This tutorial concerns a minibinder of 70 residues and its target, the FixG C-terminal immunoglobulin-like domain-containing protein from Amycolatopsis taiwanensis. No binding has been measured here: every structure, contact and effect described is a computed prediction.

Target sequence: MVVRIELPPEPITIEPGGRRSCEVMVHNLAAHPDRFLLEVIGSAAHWTDIDPPTLTLGARSSGRIRLVFHPPRASHVRAGTIPFALLAGAAASGRTAMAEGQLSLGTFFDTELELLPRRIGRKRAYYLLQVHNRGNDAVHLELRGRPRGQRLRIDCTPAALVLFPGQAEQARIDVRRTAGDRGDRLTEFQVIAHPAGQDPRILTERLASRRWWSRIS

Starting binder: NRARLVAQTYYLVRELSREGMPLREIFRVGEQWLRDNSAGKLTDNEMFAIVQAVRRQVEAEELAEEARRQ

A model of the two together, with the target as the first chain:
């Protein structure tokens, strides 16, 4: 063994879009000077800087480097444990040492919702709800209509979705006036999209009146 | 299944290590093999973790072999 790397023993916690550094000790165990090339491997390499990326150490001497992690706030960099390794290649001896570490990346949610009319009539409407998980963690989404009452029936199909980071899914929203409702007034309804552990999102739409449809046709 | 993929990765990493392949290349080759043979069921971090675990096992066996030769 001609080189030893000391990483911090604890996993490093980082928020998406944040910046975190740690100090790393590199030990030249050889009886001669050497120069060490440092390299991070693993998915974190794409957003990790090494300062300095090379380190010249005298015989049996130690030095410090800094790893700087800057994970993007993006769905392709998923929340949770991110394993990495630091390699130190010794130029004179040709030997390589490795130390293994872990990052703990925090969750962020960014759920895009769009309610698109597909067929709108006086008594019935069909909408497509598009859902895009732009966050870095899984989203468990429940859908329901409001008001639940005597005037409207609102059916969401499916009523629940699971979206992994970066996924887009769709749900069908059927809205119909009840048999006793003449459709004389513009009627508002809501689609409530409730991601687990987050605040509900409320999308408001309207069924047009019979008189309104007569004016536009 | 995952257990079978891990076992096959062990054989690959062991052979690459015996050939003297540099550590960076062992990880690259191991991860690529897993990507090609997992039908998209493994994330990049899962593939890296599998190669890490397998490499630790190979290293431990190499050290044990050296100890027996002394």
């Amino acid at each position: 063994m001609v080189v030893r790397i000391e990483l911090p023993p604890e996993p490093i916690t980082i928020e998406p879009g944040g910046r975190r550094s740690c100090e790393v000790m590199v030990h030249n165990l050889a009886a001669h000077p050497d120069r060490f090339l440092l390299e991070v491997i693993g998915s974190a390499a794409h957003w990790t800087d090494i300062d300095p990326p090379t380190l010249t150490l005298g015989a049996r001497s130690s030095g410090r480097i800094r790893l700087v992690f800057h994970p993007p706030r993006a769905s392709h960099v998923r929340a949770g444990t991110i394993p990495f390794a630091l390699l130190a290649g010794a130029a004179a001896s040709g030997r390589t040492a490795m130390a293994e570490g872990q990052l703990s990346l925090g969750t962020f949610f960014d759920t895009e919702l769009e309610l698109l009319p597909r067929r709108i009539g006086r008594k019935r409407a069909y909408y497509l709800l598009q859902v895009h998980n732009r966050g870095n963690d899984a989203v468990h989404l429940e859908l329901r209509g409001r008001p639940r009452g005597q005037r409207l029936r609102i059916d969401c199909t499916p009523a629940a979705l699971v979206l992994f980071p970066g996924q887009a899914e769709q749900a069908r929203i059927d809205v119909r006036r009840t048999a006793g409702d003449r459709g004389d007034r513009l009627t508002e309804f809501q689609v409530i999209a409730h991601p687990a552990g987050q605040d509900p999102r409320i999308l408001t739409e309207r069924l047009a009146s019979r008189r309104w449809w007569s004016r536009i046709s | 299944n995952r257990a079978r993929l891990v076992a096959q990765t062990y054989y690959l990493v062991r052979e690459l290590s015996r050939e003297g392949m540099p550590l960076r290349e062992i990880f690259r080759v191991g991860e690529q093999w897993l990507r090609d043979n997992s039908a998209g069921k493994l994330t990049d971090n899962e593939m890296f973790a599998i190669v890490q675990a397998v490499r630790r096992q190979v290293e431990a066996e190499e050290l044990a072999e050296e100890a027996r030769r002394q």

The starting binder presents two of its helices to the target, mostly to strands. From helix 2, R24 forms a salt bridge with the target's E39, and F27 lies against the target's I41 and M98. From helix 3, N45 hydrogen-bonds to S43 and rests on I82 and P83, while F48 covers I41, G42, P83 and F84. Further along that helix, the Q52 side chain hydrogen-bonds to the backbone of F84 and touches E100, R55 lies on M98, and R56 pairs with the acidic E100. The site thus mixes greasy patches with two negative charges. This design is the first reference; each trial mutates the current reference, which changes only when a variant is predicted to be better.

Problem: Q52 and R55 both sit on binder helix 3. What's Q52N plus R55I likely to do to binding?

Solution: Likely diminish it, by a plain margin, so the reference stays. Q52 gives up its hydrogen bond to the F84 backbone, and N52 forms one with E100 instead. R55 has rested on M98, but I55 only grazes it. Small gains by L23, F48 and R56 don't make up the difference. Asparagine's shorter side chain may be part of the reason, though the pair can't be separated.

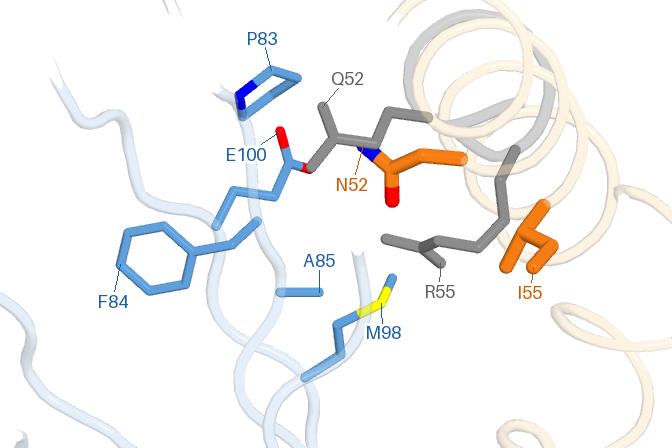
Close-up of Q52N and R55I, with the old side chains in gray, the new ones in orange and target residues P83, F84, A85, M98 and E100 in blue. These views use one predicted model apiece and draw its polar contacts as dashes; the text counts only contacts that most of the models share.

Problem: F27 is on binder helix 2, Q52 on helix 3. Which better describes the F27W, Q52R variant: a stronger binder than the reference, or a weaker one?

Solution: A weaker one, by a large predicted margin; the reference is kept. F27 fills the space by I41 and M98, and Q52 bonds to the F84 backbone and touches E100. With both mutations, the model settles on no trustworthy placement, so the new contacts can't be read. Tryptophan's extra bulk may not fit where phenylalanine does, but R52 changes at the same time.

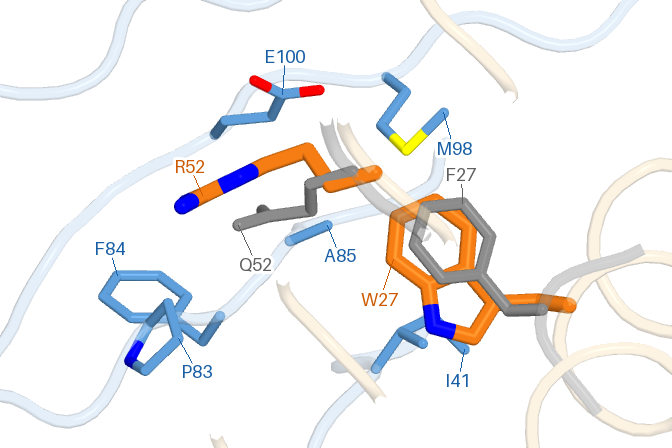
Close-up of F27W and Q52R near target residues I41, P83, F84, A85, M98 and E100.

Problem: Q52L and R56I replace two polar side chains on helix 3 with greasy ones. How does this variant stack up against the reference on binding?

Solution: Roughly level, by prediction, so the reference doesn't change. Q52 loses its hydrogen bond to the F84 backbone, but L52 now lies on M98 as well as E100. R56 loses its salt bridge with E100, though I56 still touches that residue. L23 also picks up T96. Perhaps the greasy contact with M98 offsets the lost polar ones; the pair alone can't show it.

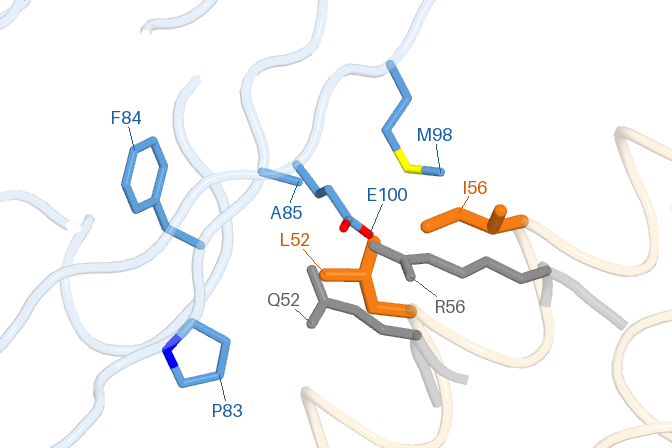
Close-up of Q52L and R56I near target residues P83, F84, A85, M98 and E100.

Problem: F27W returns, this time with N45H near the start of helix 3. What's the pair likely to do to binding?

Solution: Likely diminish it greatly, and the reference stands. N45 hydrogen-bonds to S43 and rests on I82 and P83, while F27 sits against I41 and M98. The model finds no dependable placement for the variant. Both new side chains are bulkier than the old, which may crowd the site, but the blame can't be divided between them.

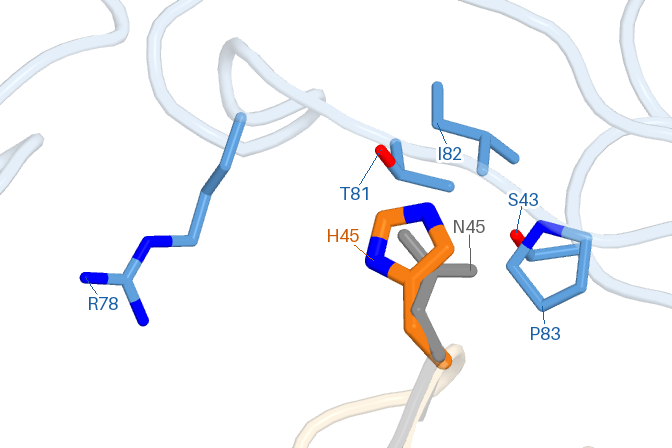
Close-up of N45H near target residues S43, R78, T81, I82 and P83.

Problem: F48L is a single mutation in the middle of helix 3, exchanging an aromatic side chain for a smaller greasy one. Is the variant a stronger binder than the reference, or a weaker one?

Solution: A much weaker one, as predicted, so F48 remains in the reference. F48 spreads over I41, G42, P83 and F84. With L48 the model no longer places the binder with any confidence. Leucine is still greasy, so the likelier loss is the size and flat aromatic face that cover this patch.

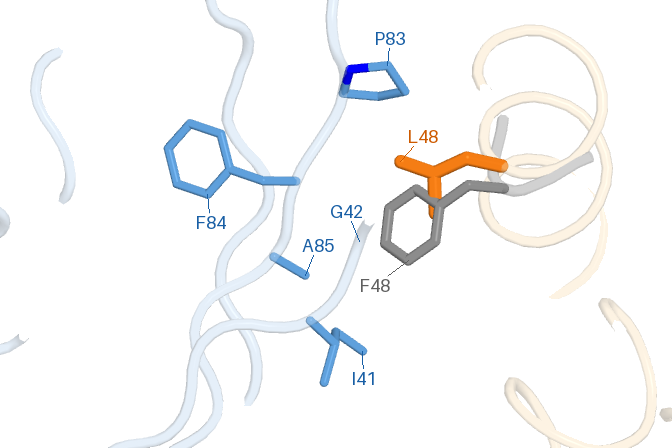
Close-up of F48L, with the variant laid onto the earlier design's pose, near target residues I41, G42, P83, F84 and A85.

Problem: L23F on helix 2 and A49M on helix 3 both enlarge a greasy side chain. How does the variant stack up against the reference on binding?

Solution: Far behind it, by prediction; neither mutation is kept. L23 only skims L87, T96 and M98, while F23 rests firmly on M98. A49 merely grazes P83, while M49 sits against it. Yet Q52 loses its hydrogen bond to the F84 backbone. Added bulk may shift the helices slightly, but the contacts alone don't account for so large a drop.

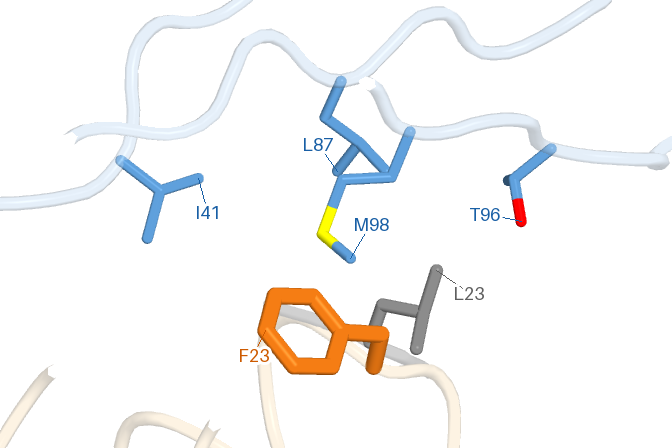
Close-up of L23F near target residues I41, L87, T96 and M98.

Problem: F27N puts a small polar side chain on helix 2 in place of an aromatic one. What's this single mutation likely to do to binding?

Solution: Likely diminish it by a wide margin, and F27 stays in the reference. F27 lies against two greasy target residues, I41 and M98. With N27, the model offers no reliable placement. Asparagine is polar and smaller, so it probably makes a poor partner for that patch.

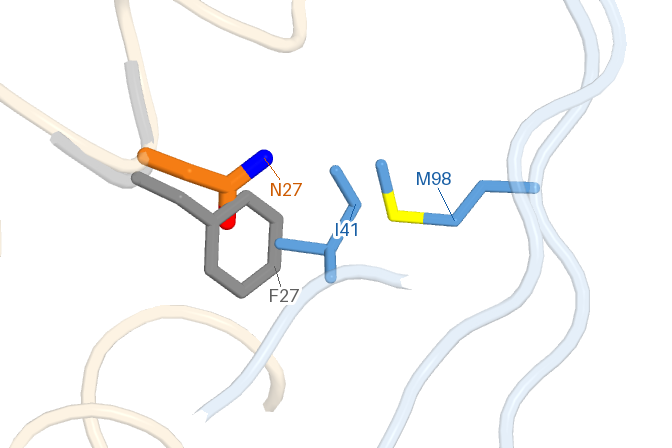
Close-up of F27N near target residues I41 and M98.

Problem: F27Y and F48Y each keep the aromatic ring and add a hydroxyl, one on helix 2 and one on helix 3. Is this variant a stronger binder than the reference, or a weaker one?

Solution: A far weaker one, on the model's account, so both phenylalanines stay. F27 covers I41 and M98; F48 covers I41, G42, P83 and F84. The doubly mutated binder has no dependable placement. The added polar groups may be unwelcome against greasy surfaces, but which tyrosine does the harm is unclear.

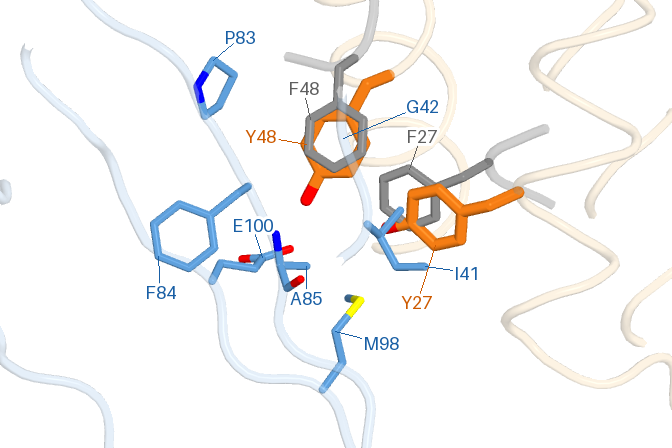
Close-up of F27Y and F48Y near target residues I41, G42, P83, F84, A85, M98 and E100.

Problem: N45L and Q52Y both change polar residues on helix 3. How does the variant stack up against the reference on binding?

Solution: Well behind it, by prediction, and the reference holds. N45 bonds to S43 and touches I82 and P83; Q52 bonds to the F84 backbone and touches E100. The variant's placement is too uncertain to read. Leucine can't make a side-chain hydrogen bond to S43, which may matter, but Q52Y is a second suspect.

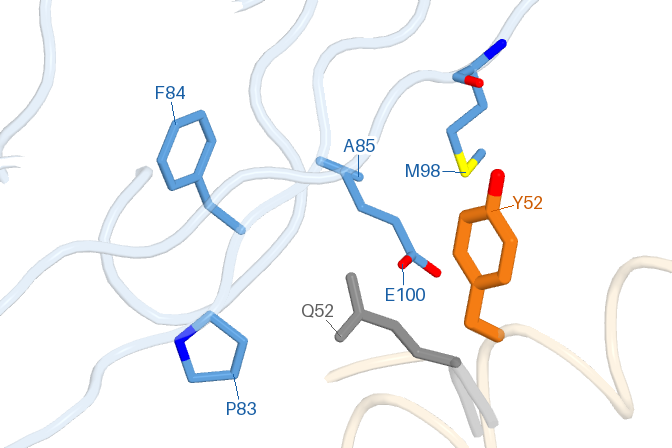
Close-up of Q52Y near target residues P83, F84, A85, M98 and E100.

Problem: F27M is on helix 2, and T43S is in the loop before helix 3. What are they likely to do to binding together?

Solution: Likely diminish it severely, so neither is carried forward. Oddly, M27 keeps contact with both I41 and M98, L23 gains M98 and R24 gains L87. The only loss is T43's slight touch on R78, which S43 of the binder doesn't keep. These contacts don't explain the result. Methionine does lack an aromatic ring, which is at most a possible clue.

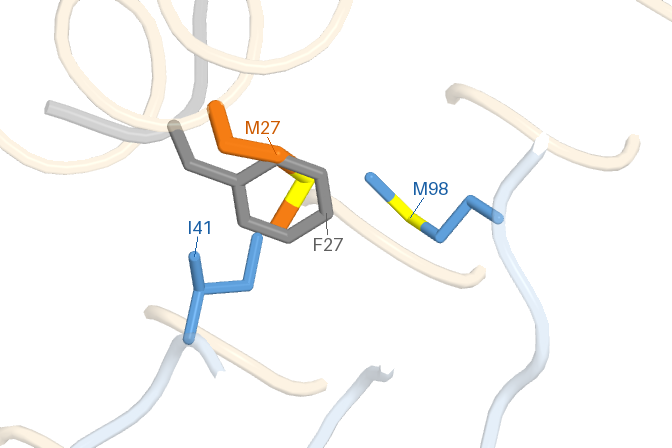
Close-up of F27M near target residues I41 and M98.

Problem: A7E is on helix 1, and R55Y is near the end of the interface on helix 3. Is the variant a stronger binder than the reference, or a weaker one?

Solution: A stronger one, by a plain predicted margin. Both mutations are carried into the new reference. Neither A7 nor E7 has a steady contact with the target. Y55 stays on M98, as R55 did, while L23 gains L87 and R56 gains M98. An aromatic ring may suit M98 better than a charged chain, but A7E hasn't been tested apart from it.

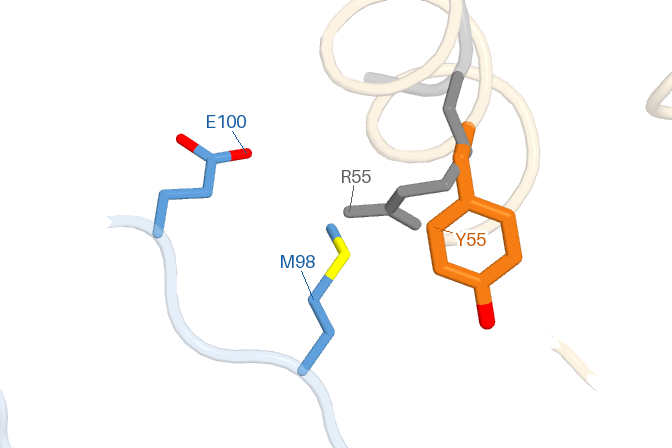
Close-up of R55Y near target residues M98 and E100.

Problem: In the new reference, Y55V and R56K change neighbors on helix 3. How does this variant stack up against the reference on binding?

Solution: Roughly level, by prediction, so Y55 and R56 stay. V55 still rests on M98. R56 has bonded through its side chain to the M98 backbone, touched M98 and paired with E100; K56 keeps only the E100 contact and salt bridge. Keeping a positive charge beside E100 may be what limits the damage.

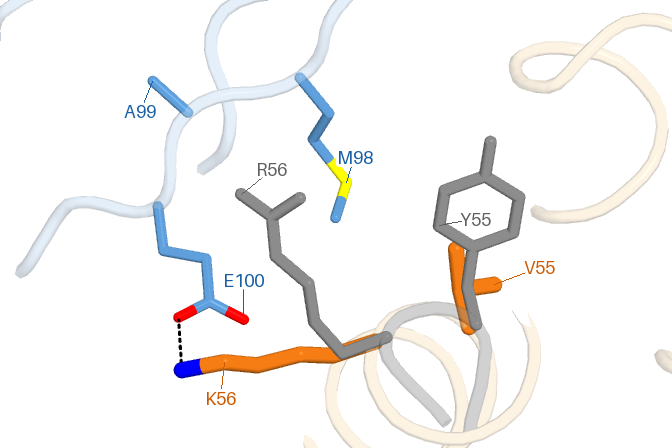
Close-up of Y55V and R56K near target residues M98, A99 and E100.

Problem: R24Y removes a positive charge from helix 2. What's this single mutation likely to do to binding?

Solution: Likely diminish it greatly; R24 remains in the reference. R24 forms a salt bridge with the target's E39. Y24 still touches E39 but can't pair with its charge, and R56 loses some of its contact with E100. The lost charge pairing is the simplest reading.

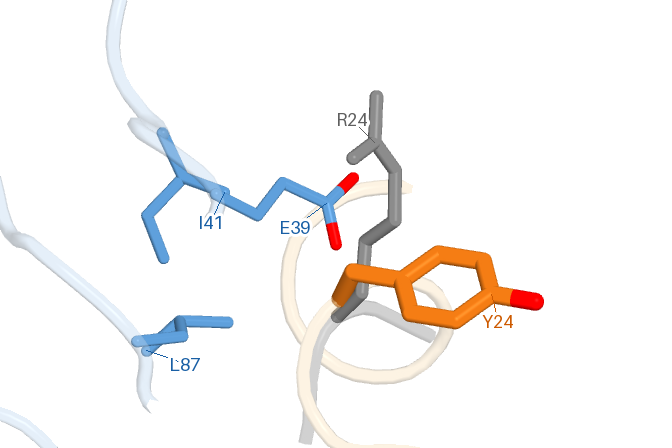
Close-up of R24Y near target residues E39, I41 and L87.

Problem: L23T on helix 2 comes with F48Y on helix 3. Is the variant a stronger binder than the reference, or a weaker one?

Solution: A much weaker one, as predicted, so the reference is unchanged. T23 keeps L87 but loses T96 and M98, and R56 comes away from M98 and E100. Y48, however, holds all of F48's contacts and adds hydrogen bonds to the backbone of F84 and A85. Threonine's smaller, more polar side chain may cost some greasy contact, but the contacts don't settle how the two mutations share the loss.

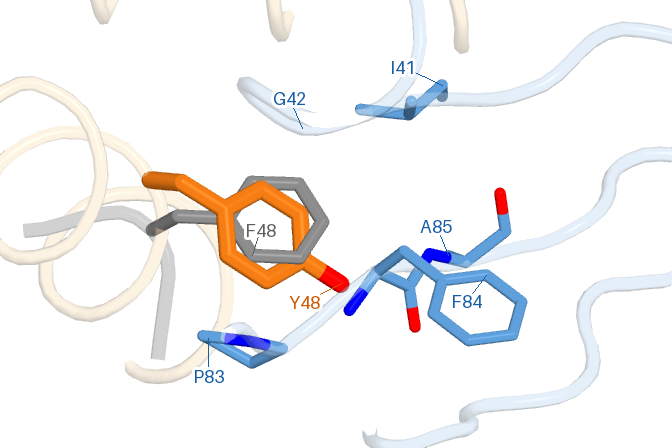
Close-up of F48Y near target residues I41, G42, P83, F84 and A85.

Problem: Q52L now appears alone on helix 3. How does the variant stack up against the reference on binding?

Solution: Ahead of it, by a plain predicted margin, and L52 joins the reference. In the reference just replaced, Q52 touches only E100. L52 keeps that contact and adds M98. A greasy side chain probably suits M98 better than a polar one, and here no other mutation clouds the comparison.

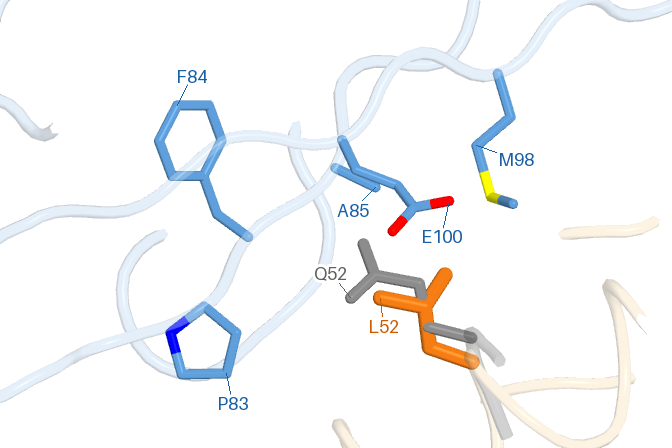
Close-up of Q52L near target residues P83, F84, A85, M98 and E100.

Problem: F27V shrinks a side chain on helix 2, while R56Y swaps charge for an aromatic ring on helix 3. What's the pair likely to do to binding?

Solution: Likely diminish it by a large margin, so the reference stays. F27 rests on I41 and M98; R56 bonds to the M98 backbone, touches M98 and pairs with E100. The variant has no placement the model trusts. Valine is smaller than phenylalanine and tyrosine lacks arginine's charge, so either change could contribute.

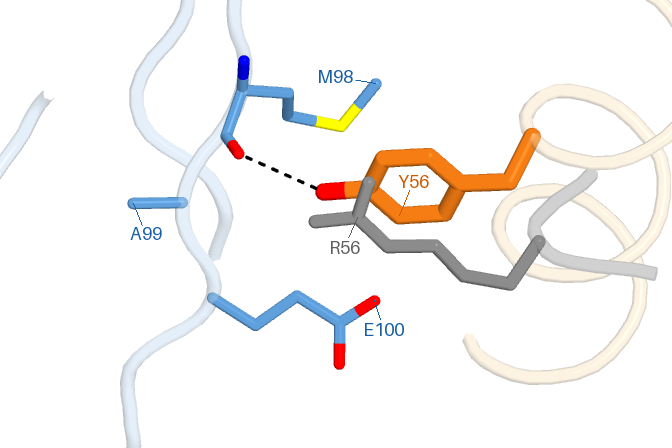
Close-up of R56Y near target residues M98, A99 and E100.

Problem: R56S leaves a short, uncharged side chain on helix 3. Is this variant a stronger binder than the reference, or a weaker one?

Solution: A weaker one, by a plain predicted margin, and R56 is kept. S56 hydrogen-bonds to E100, but the salt bridge and both contacts with M98 are gone. Serine is probably too short and lacks the charge to replace arginine here.

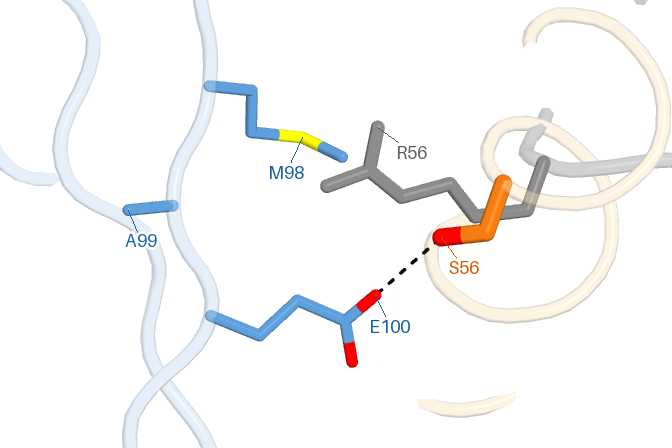
Close-up of R56S near target residues M98, A99 and E100.

The overall best is therefore the reference carrying A7E, R55Y and Q52L, predicted to bind far better than the starting design.

Final binder: NRARLVEQTYYLVRELSREGMPLREIFRVGEQWLRDNSAGKLTDNEMFAIVLAVYRQVEAEELAEEARRQ

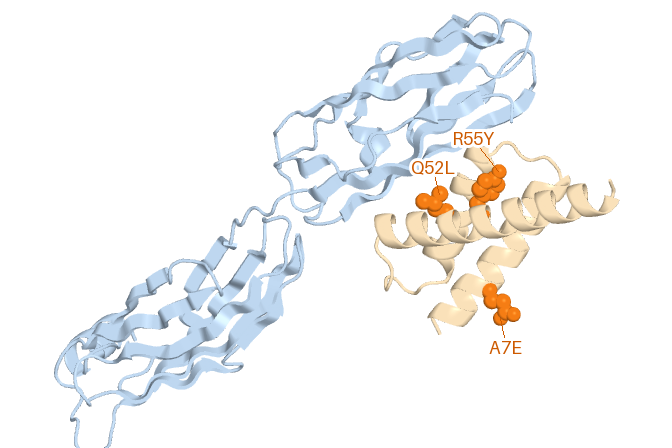
The whole final complex, with the target in pale blue, the binder in pale orange and the side chains that differ from the start as orange spheres.

What does this target want from a binder? The predictions favor an aromatic, greasy anchor at each of two places. Position 27 faces I41 and M98, and phenylalanine outdoes every replacement tried, though only asparagine was tested alone. Position 48 covers I41, G42, P83 and F84; leucine alone fails there, and tyrosine fails only in company, so its own effect is open.

Near the acidic residues, charge helps. Arginine at 24 pairs with E39, and losing it is costly. Arginine at 56 pairs with E100 and also reaches M98; serine is worse, while lysine and isoleucine came out level only alongside other mutations. At 52, leucine's contact with M98 is favored, the clearest single gain. At 55, tyrosine is a sound choice, but its benefit arrived with A7E, and valine held level beside R56K.

Asparagine at 45 suits S43 and the nearby I82 and P83, though its replacements were never tested alone. Leucine at 23 is best left as it is, with the same caution. Above all, the predictions advise against shrinking or adding polarity to the aromatic anchors, removing the positive charge facing E39, and assuming that more contacts must mean better binding.